The target was tubulin-specific chaperone A from Agaricomycetes incertae sedis.

Target sequence: MSEDNKVQAQLKRQLKIKTGIVQRYLKELALYKNETEDMQRKVDKLLADGVEGWDLKNARNMLEESKKMVPDTQGRLEKAVAELRDVTIQAKLDTGMHESEEYLKADEALEEAHL

Starting antibody Fv, with each chain numbered sequentially: VH: QVQLVQSGAEVRKPGASTKVSCKASGYKFTSYKMHWVRQAPGQGLEWMGIIRGWDGDTTYAQKLQGRVTMTRDTSTSTVYMELSSLRSEDTAVYYCARLGGRLLLEPTYDSYWGQGTLVTVSS VL: QSVLTQPSSVSGTPGQRVTISCSGSSSNIGSKDVNWYQQLPGTAPKLLIYGNNKRASGVPDRFSGSKSGTSASLAISGLQSEDEADYYCAARDSSRRTYVFGGGTKLTVL

Backbone model:
Amino acid sequence: MSEDNKVQAQLKRQLKIKTGIVQRYLKELALYKNETEDMQRKVDKLLADGVEGWDLKNARNMLEESKKMVPDTQGRLEKAVAELRDVTIQAKLDTGMHESEEYLKADEALEEAHL
Amino acid sequence: QVQLVQSGAEVRKPGASTKVSCKASGYKFTSYKMHWVRQAPGQGLEWMGIIRGWDGDTTYAQKLQGRVTMTRDTSTSTVYMELSSLRSEDTAVYYCARLGGRLLLEPTYDSYWGQGTLVTVSS
Amino acid sequence: QSVLTQPSSVSGTPGQRVTISCSGSSSNIGSKDVNWYQQLPGTAPKLLIYGNNKRASGVPDRFSGSKSGTSASLAISGLQSEDEADYYCAARDSSRRTYVFGGGTKLTVL
Repeated sequence: MSEDNKVQAQLKRQLKIKTGIVQRYLKELALYKNETEDMQRKVDKLLADGVEGWDLKNARNMLEESKKMVPDTQGRLEKAVAELRDVTIQAKLDTGMHESEEYLKADEALEEAHL
Repeated sequence: QVQLVQSGAEVRKPGASTKVSCKASGYKFTSYKMHWVRQAPGQGLEWMGIIRGWDGDTTYAQKLQGRVTMTRDTSTSTVYMELSSLRSEDTAVYYCARLGGRLLLEPTYDSYWGQGTLVTVSS
Repeated sequence: QSVLTQPSSVSGTPGQRVTISCSGSSSNIGSKDVNWYQQLPGTAPKLLIYGNNKRASGVPDRFSGSKSGTSASLAISGLQSEDEADYYCAARDSSRRTYVFGGGTKLTVL
């Protein structure tokens, strides 16, 4: 196998792995944000209904745990995006790589993660 | 704070070209896309295209393909939009904007727009 | 002519609730998040709603968004005179990296 084929195979593997990591964190971030909103509504309803004691305390604890996961996931996503960006820049220098399925999927994930 | 500052108003004749600049500050320029949006007098917003800060890759609105070119200079954090073969219907305010889909890398979500550049095409 | 269709105008009186519709297709609203922008006279647009239903920073809670199928809606409750503006829906389209705006809706506060 030529040296160019080995380099392309390594870049394709890096693109695939790092794209998957970004996509996972994008999904997890959305899930935690939605969970936090849902738990906030549950806490608000319990308060409006005059509920006290264990049920309210438990709902508040779940809300606070969910809130902590958002910034943690955002930090992990930011790092994963920077790493994927670096690989895509490297892959774009290779004529055959930037038309590959792996590159196009990485490019889409970067587009979804960027403002 | 994020700022987008555009070059000044221009008057051009039909068939000429115009090049509008947009200098960004207050954020990591190479981590974001920049959009160009124009608005003809009394009309709605028209998306023209994007350029990615990190690699300079572009996508243009199909109607403008072949007439529009977007470039960027990472050393000055500046994007450029050039529109060629101007026609009277290209008279518009041209905006650069940092728009987004989901706000995944921002602590708060917002859009940032330049002040707009009026380009008048008249004979 | 717009890929996303909005009514050209809506009106209401102070204190009322008004809604602005935005109709698209499976290639945009049906599969992508909807944003809403407000443009006050003589100013650049400002983001109101992102992610279908989330308010941008500093946007009052009387602005709300929703999406069903290939349609989206912006609702403004407790209408105020300063809400008089043009409103645009926007979304990505399945043509990768393309963005589309609705034709715009002029809101008049009577």

Every structure and every statement about binding below comes from computational prediction rather than measurement.

The first mutant combined heavy-chain leucine 99 to glycine, heavy-chain tyrosine 109 to phenylalanine and light-chain lysine 54 to valine, and it ranked far worse than the starting design. Light-chain Lys54, in CDR-L2, had formed a salt bridge with target Glu37, whereas the two CDR-H3 residues had only grazed target Leu115. The mutant could not be placed reliably on the target. Valine cannot pair with a carboxylate, and glycine may have loosened CDR-H3, but the effects were not separable. The starting design remained the incumbent.

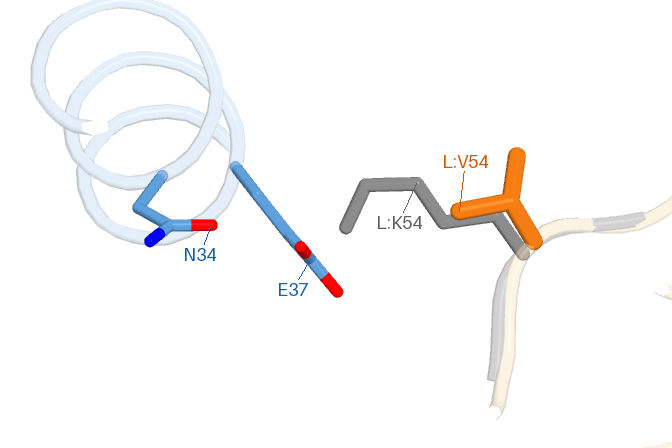
Light-chain lysine 54 to valine is overlaid on the incumbent's pose near target Asn34 and Glu37, with the old side chain gray, the new one orange and target residues blue. Only one of the repeated predictions is pictured each time, with dashes for its possible hydrogen bonds; the description keeps to bonds found in a majority of the models.

Changing heavy-chain tryptophan 54 to leucine was computed to be unfavorable. In the incumbent, this CDR-H2 tryptophan lay against target Arg85 and His114; with leucine, the binding geometry was uncertain. Leucine is hydrophobic but lacks a broad, flat ring, which probably made it a poorer partner for these side chains. It was not retained.

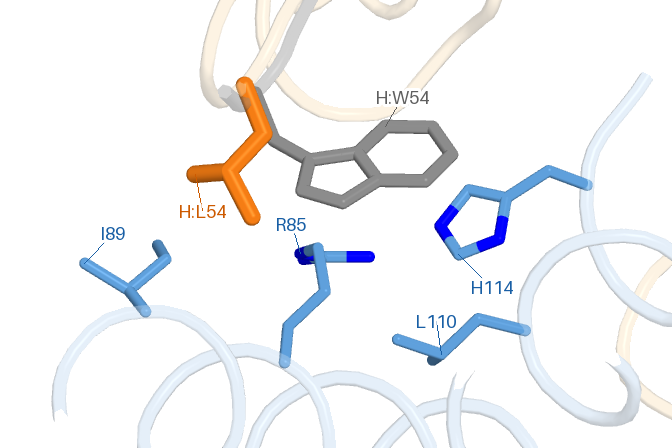
Heavy-chain tryptophan 54 to leucine is overlaid on the incumbent's pose beside target Arg85, Ile89, Leu110 and His114.

With heavy-chain tryptophan 54 to serine, predicted binding was greatly reduced. No dependable complex emerged, and the replacement was discarded. Small, polar serine offers almost none of the surface that had rested on target Arg85 and His114, which may explain why it fared worse than leucine.

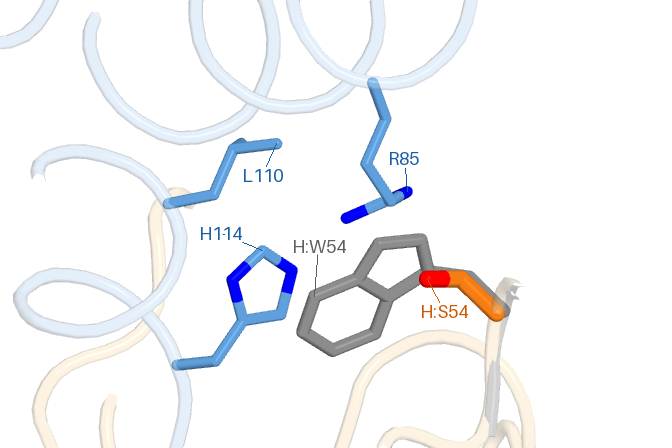
Heavy-chain tryptophan 54 to serine is overlaid on the incumbent's pose beside target Arg85, Leu110 and His114.

A mutant carrying heavy-chain lysine 33 to phenylalanine underperformed in silico and was set aside. This CDR-H1 lysine had formed a salt bridge with target Glu111 while lying along His114 and Leu115. The mutant's position on the target was unresolved. Phenylalanine supplies nonpolar surface but no charge, so the result suggested that the site needed the lysine's charge, its flexibility or both.

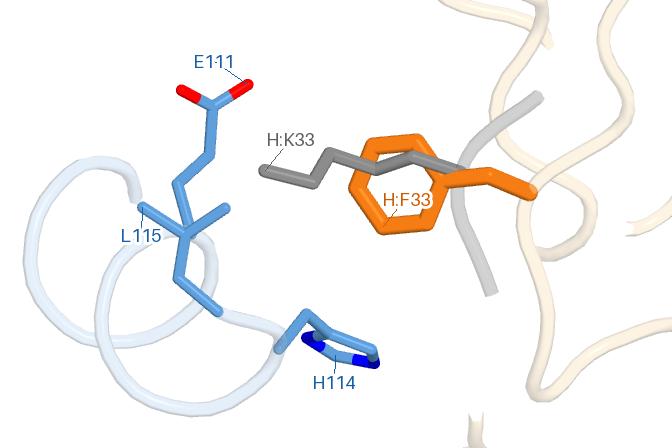
Heavy-chain lysine 33 to phenylalanine is shown with target Glu111, His114 and Leu115.

Heavy-chain tyrosine 32 to methionine, heavy-chain leucine 99 to tryptophan and light-chain arginine 97 to asparagine were together predicted to be deleterious. Heavy-chain Tyr32 had made no persistent target contact, and Leu99 only a marginal one with target Leu115. Light-chain Arg97, in CDR-L3, had both rested against target Glu111 and paired with its charge. Shorter, neutral asparagine could not reproduce that pairing, but with simultaneous changes and no reliable model of the complex, the cause stayed open. None was kept.

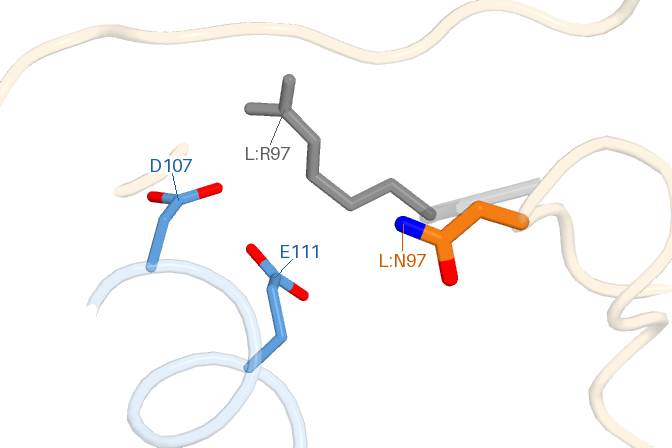
Light-chain arginine 97 to asparagine is shown with target Asp107 and Glu111.

The replacement of heavy-chain tryptophan 54 to tyrosine ranked worse than the incumbent. Although tyrosine is aromatic, the mutant gave no well-defined complex. Taken with leucine and serine, this implied that the surface formed by target Arg85 and His114 favored the size and shape of the indole ring, so tryptophan stayed.

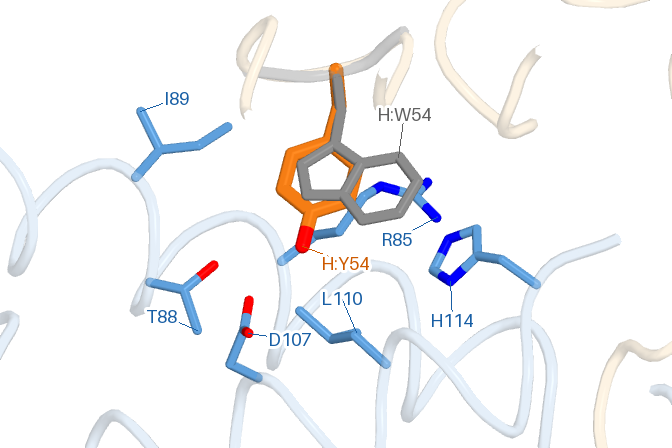
Heavy-chain tryptophan 54 to tyrosine is overlaid on the incumbent's pose among target Arg85, Thr88, Ile89, Asp107, Leu110 and His114.

Heavy-chain serine 31 to glutamate was predicted to be beneficial. The CDR-H1 serine had only brushed target Arg85 and His114, whereas glutamate formed a salt bridge with Arg85. In CDR-H3, heavy-chain Leu103 also gained packing against target Val81. The likely source of the gain was a longer, acidic side chain reaching a nearby positive charge. This mutant became the incumbent.

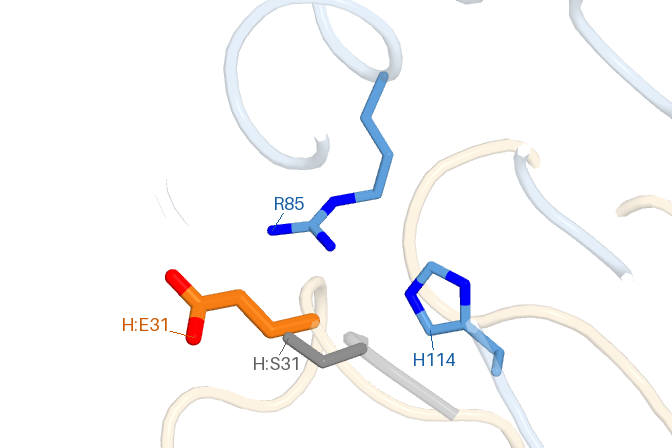
Heavy-chain serine 31 to glutamate is shown with target Arg85 and His114.

Predicted binding was essentially unchanged by heavy-chain aspartate 57 to glutamate. Either acid at this CDR-H2 position formed a salt bridge with target Lys92. Glutamate also avoided the aspartate's close approach to the like-charged target Asp107, but this brought no evident advantage, and the incumbent was kept.

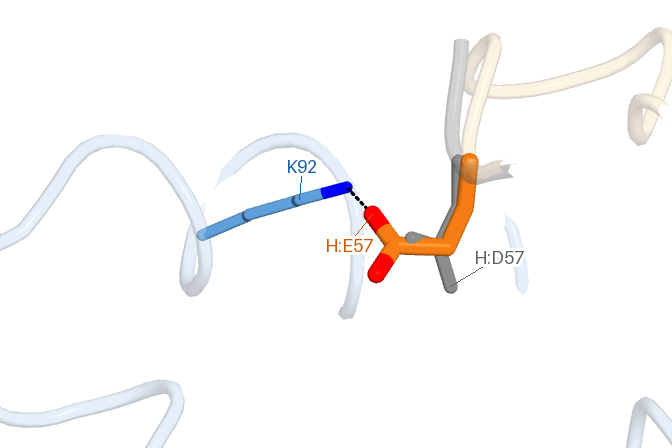
Heavy-chain aspartate 57 to glutamate is shown with target Lys92.

A mutant with heavy-chain threonine 30 to tryptophan, leucine 103 to valine and leucine 104 to phenylalanine outperformed the incumbent in silico. Leu103 had packed against target Leu77, Glu78, Val81 and Ala113; valine instead lay against Leu115 and made a main-chain hydrogen bond with Ala113. Heavy-chain Leu104 had scarcely reached target Gln74, whereas phenylalanine settled on Leu77. Heavy-chain Trp30 made only glancing contact with target Arg85, Asp86 and Ile89, much as threonine had with Arg85.

Elsewhere, heavy-chain Gly101 gained a main-chain hydrogen bond with target Leu115, and light-chain Arg92 lost its hydrogen bond to the backbone of target Glu111. CDR-H3 thus appeared to have found a better fit between the helix and the target's C-terminal tail, although no single replacement could be credited. All three were carried forward.

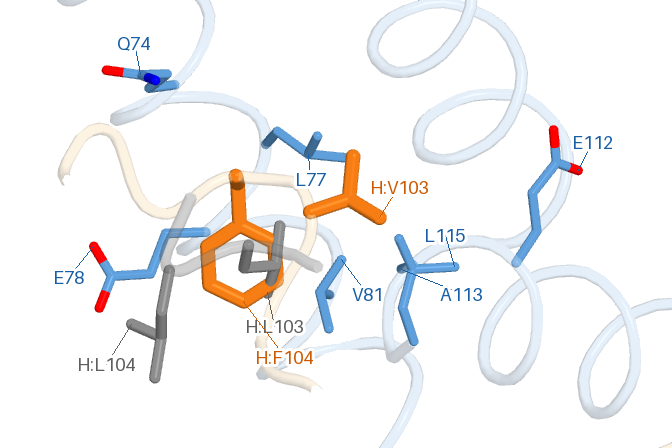
Heavy-chain leucine 103 to valine and leucine 104 to phenylalanine are shown with target Gln74, Leu77, Glu78, Val81, Glu112, Ala113 and Leu115.

Predicted binding was improved by heavy-chain arginine 102 to leucine. This CDR-H3 arginine had formed a salt bridge with target Glu78, while leucine packed against His114 instead. Heavy-chain Phe104 gained packing on target Gln74, and heavy-chain Glu106 formed a salt bridge with the target's Lys33; the heavy chain's own Lys33 lost its packing on target Leu115. Nonpolar contact with the tail and the accompanying adjustments apparently outweighed the lost ion pair. The mutant became the incumbent.

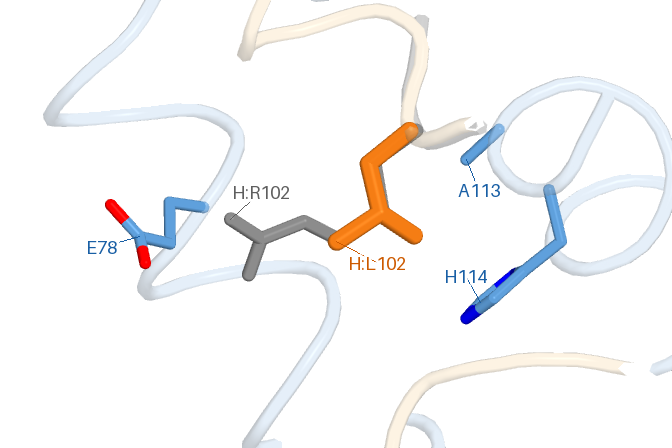
Heavy-chain arginine 102 to leucine is shown with target Glu78, Ala113 and His114.

Heavy-chain glycine 100 to alanine was computed to be unfavorable. Alanine turned this CDR-H3 position's faint contact with target Leu115 into proper packing, but heavy-chain Glu31 lost its packing against target Arg85. The added methyl group may have shifted the binder or constrained the loop, though the contacts did not fully explain the result. Glycine was retained.

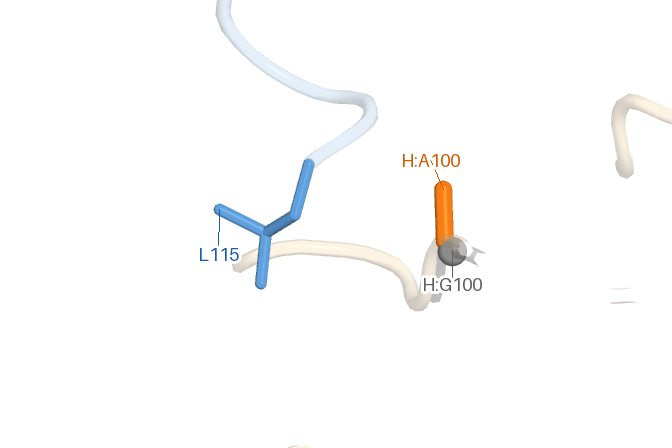
Heavy-chain glycine 100 to alanine is shown with target Leu115.

The combination of heavy-chain glutamate 31 to arginine, arginine 52 to lysine and phenylalanine 104 to leucine ranked far worse, and the incumbent stood. Glu31 had packed and paired with target Arg85, despite lying near the like-charged Glu78. Heavy-chain Arg52, in CDR-H2, had bridged target Asp107 and Glu111 while sitting close to Lys92, and Phe104 had covered target Gln74, Leu77, Glu78 and Val81. The mutant had no trustworthy placement. Repulsion from target Arg85, loss of the guanidinium group that spanned the acids, and a smaller side chain against the helix were all plausible contributors.

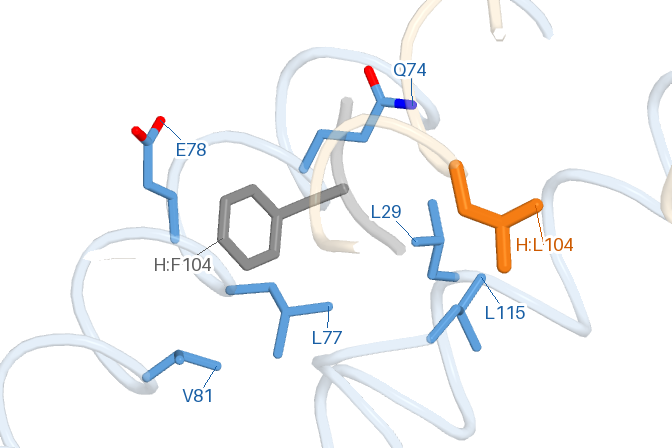
Heavy-chain phenylalanine 104 to leucine is overlaid on the incumbent's pose among target Leu29, Gln74, Leu77, Glu78, Val81 and Leu115.

Heavy-chain aspartate 55 to glutamine was predicted to be strongly deleterious and was not adopted. The CDR-H2 aspartate had formed a salt bridge with target Lys92 while lying near the like-charged Asp107. With neutral glutamine, the complex could not be modelled with confidence. The attraction to Lys92 probably mattered more than the repulsion, although aspartate may also have supported the loop's shape.

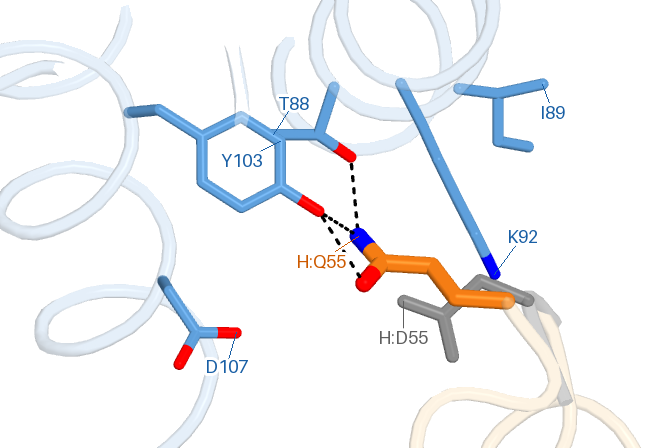
Heavy-chain aspartate 55 to glutamine is shown with target Thr88, Ile89, Lys92, Tyr103 and Asp107.

Retested on the current incumbent, heavy-chain aspartate 57 to glutamate was predicted to be neutral. The salt bridge with target Lys92 again persisted, suggesting that the position tolerated either length of acidic side chain. Aspartate was left in place.

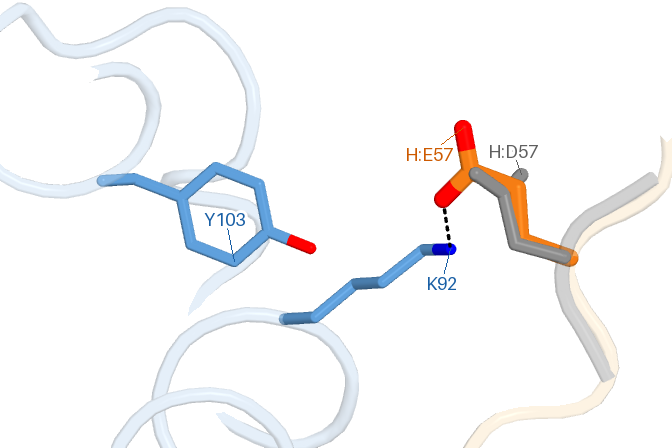
Heavy-chain aspartate 57 to glutamate is shown with target Lys92 and Tyr103.

The best design overall carried heavy-chain threonine 30 to tryptophan, serine 31 to glutamate, arginine 102 to leucine, leucine 103 to valine and leucine 104 to phenylalanine. It ranked far better than the starting design, and its interface was predicted with confidence.

Final sequence: VH: QVQLVQSGAEVRKPGASTKVSCKASGYKFWEYKMHWVRQAPGQGLEWMGIIRGWDGDTTYAQKLQGRVTMTRDTSTSTVYMELSSLRSEDTAVYYCARLGGLVFLEPTYDSYWGQGTLVTVSS VL: QSVLTQPSSVSGTPGQRVTISCSGSSSNIGSKDVNWYQQLPGTAPKLLIYGNNKRASGVPDRFSGSKSGTSASLAISGLQSEDEADYYCAARDSSRRTYVFGGGTKLTVL

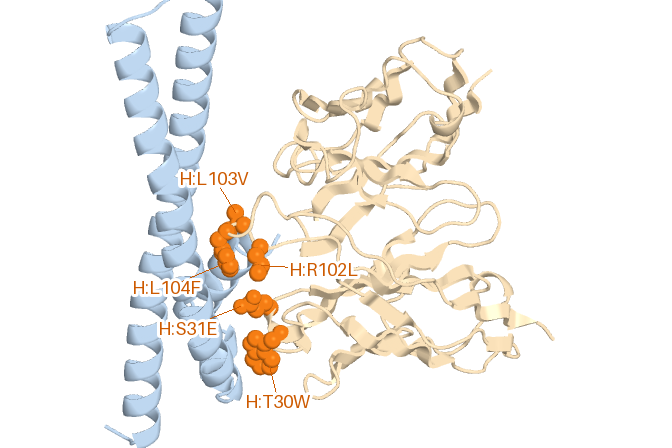
The final complex is shown with the target pale blue, the binder pale orange and the side chains that differ from the start as orange spheres.

The predictions favored a binder that matched the target's charges locally. Target Arg85 was suited by glutamate at heavy-chain position 31, and target Lys92 by aspartate at 55 and either acid at 57. Target Asp107 and Glu111 were met by basic side chains: heavy-chain Arg52 paired with both, while heavy-chain Lys33 and light-chain Arg92 paired with Glu111, on which light-chain Arg97 also rested. Heavy-chain Glu106 complemented target Lys33.

The favored packing came from tryptophan at heavy-chain position 54, against target Arg85 and His114, and from a hydrophobic CDR-H3. In that loop, Leu102 and Val103 lay on the target's tail from Ala113 to Leu115, Gly101 and Val103 hydrogen-bonded to its backbone, and Phe104 covered the helix from Gln74 to Val81. Val103 and Phe104, like the peripheral Trp30, were supported only as part of a combination. The predictions argued against a smaller side chain at heavy-chain position 54, neutral replacements for heavy-chain Lys33 or Asp55, added bulk at Gly100, and arginine in place of leucine at 102, even though it offered a salt bridge.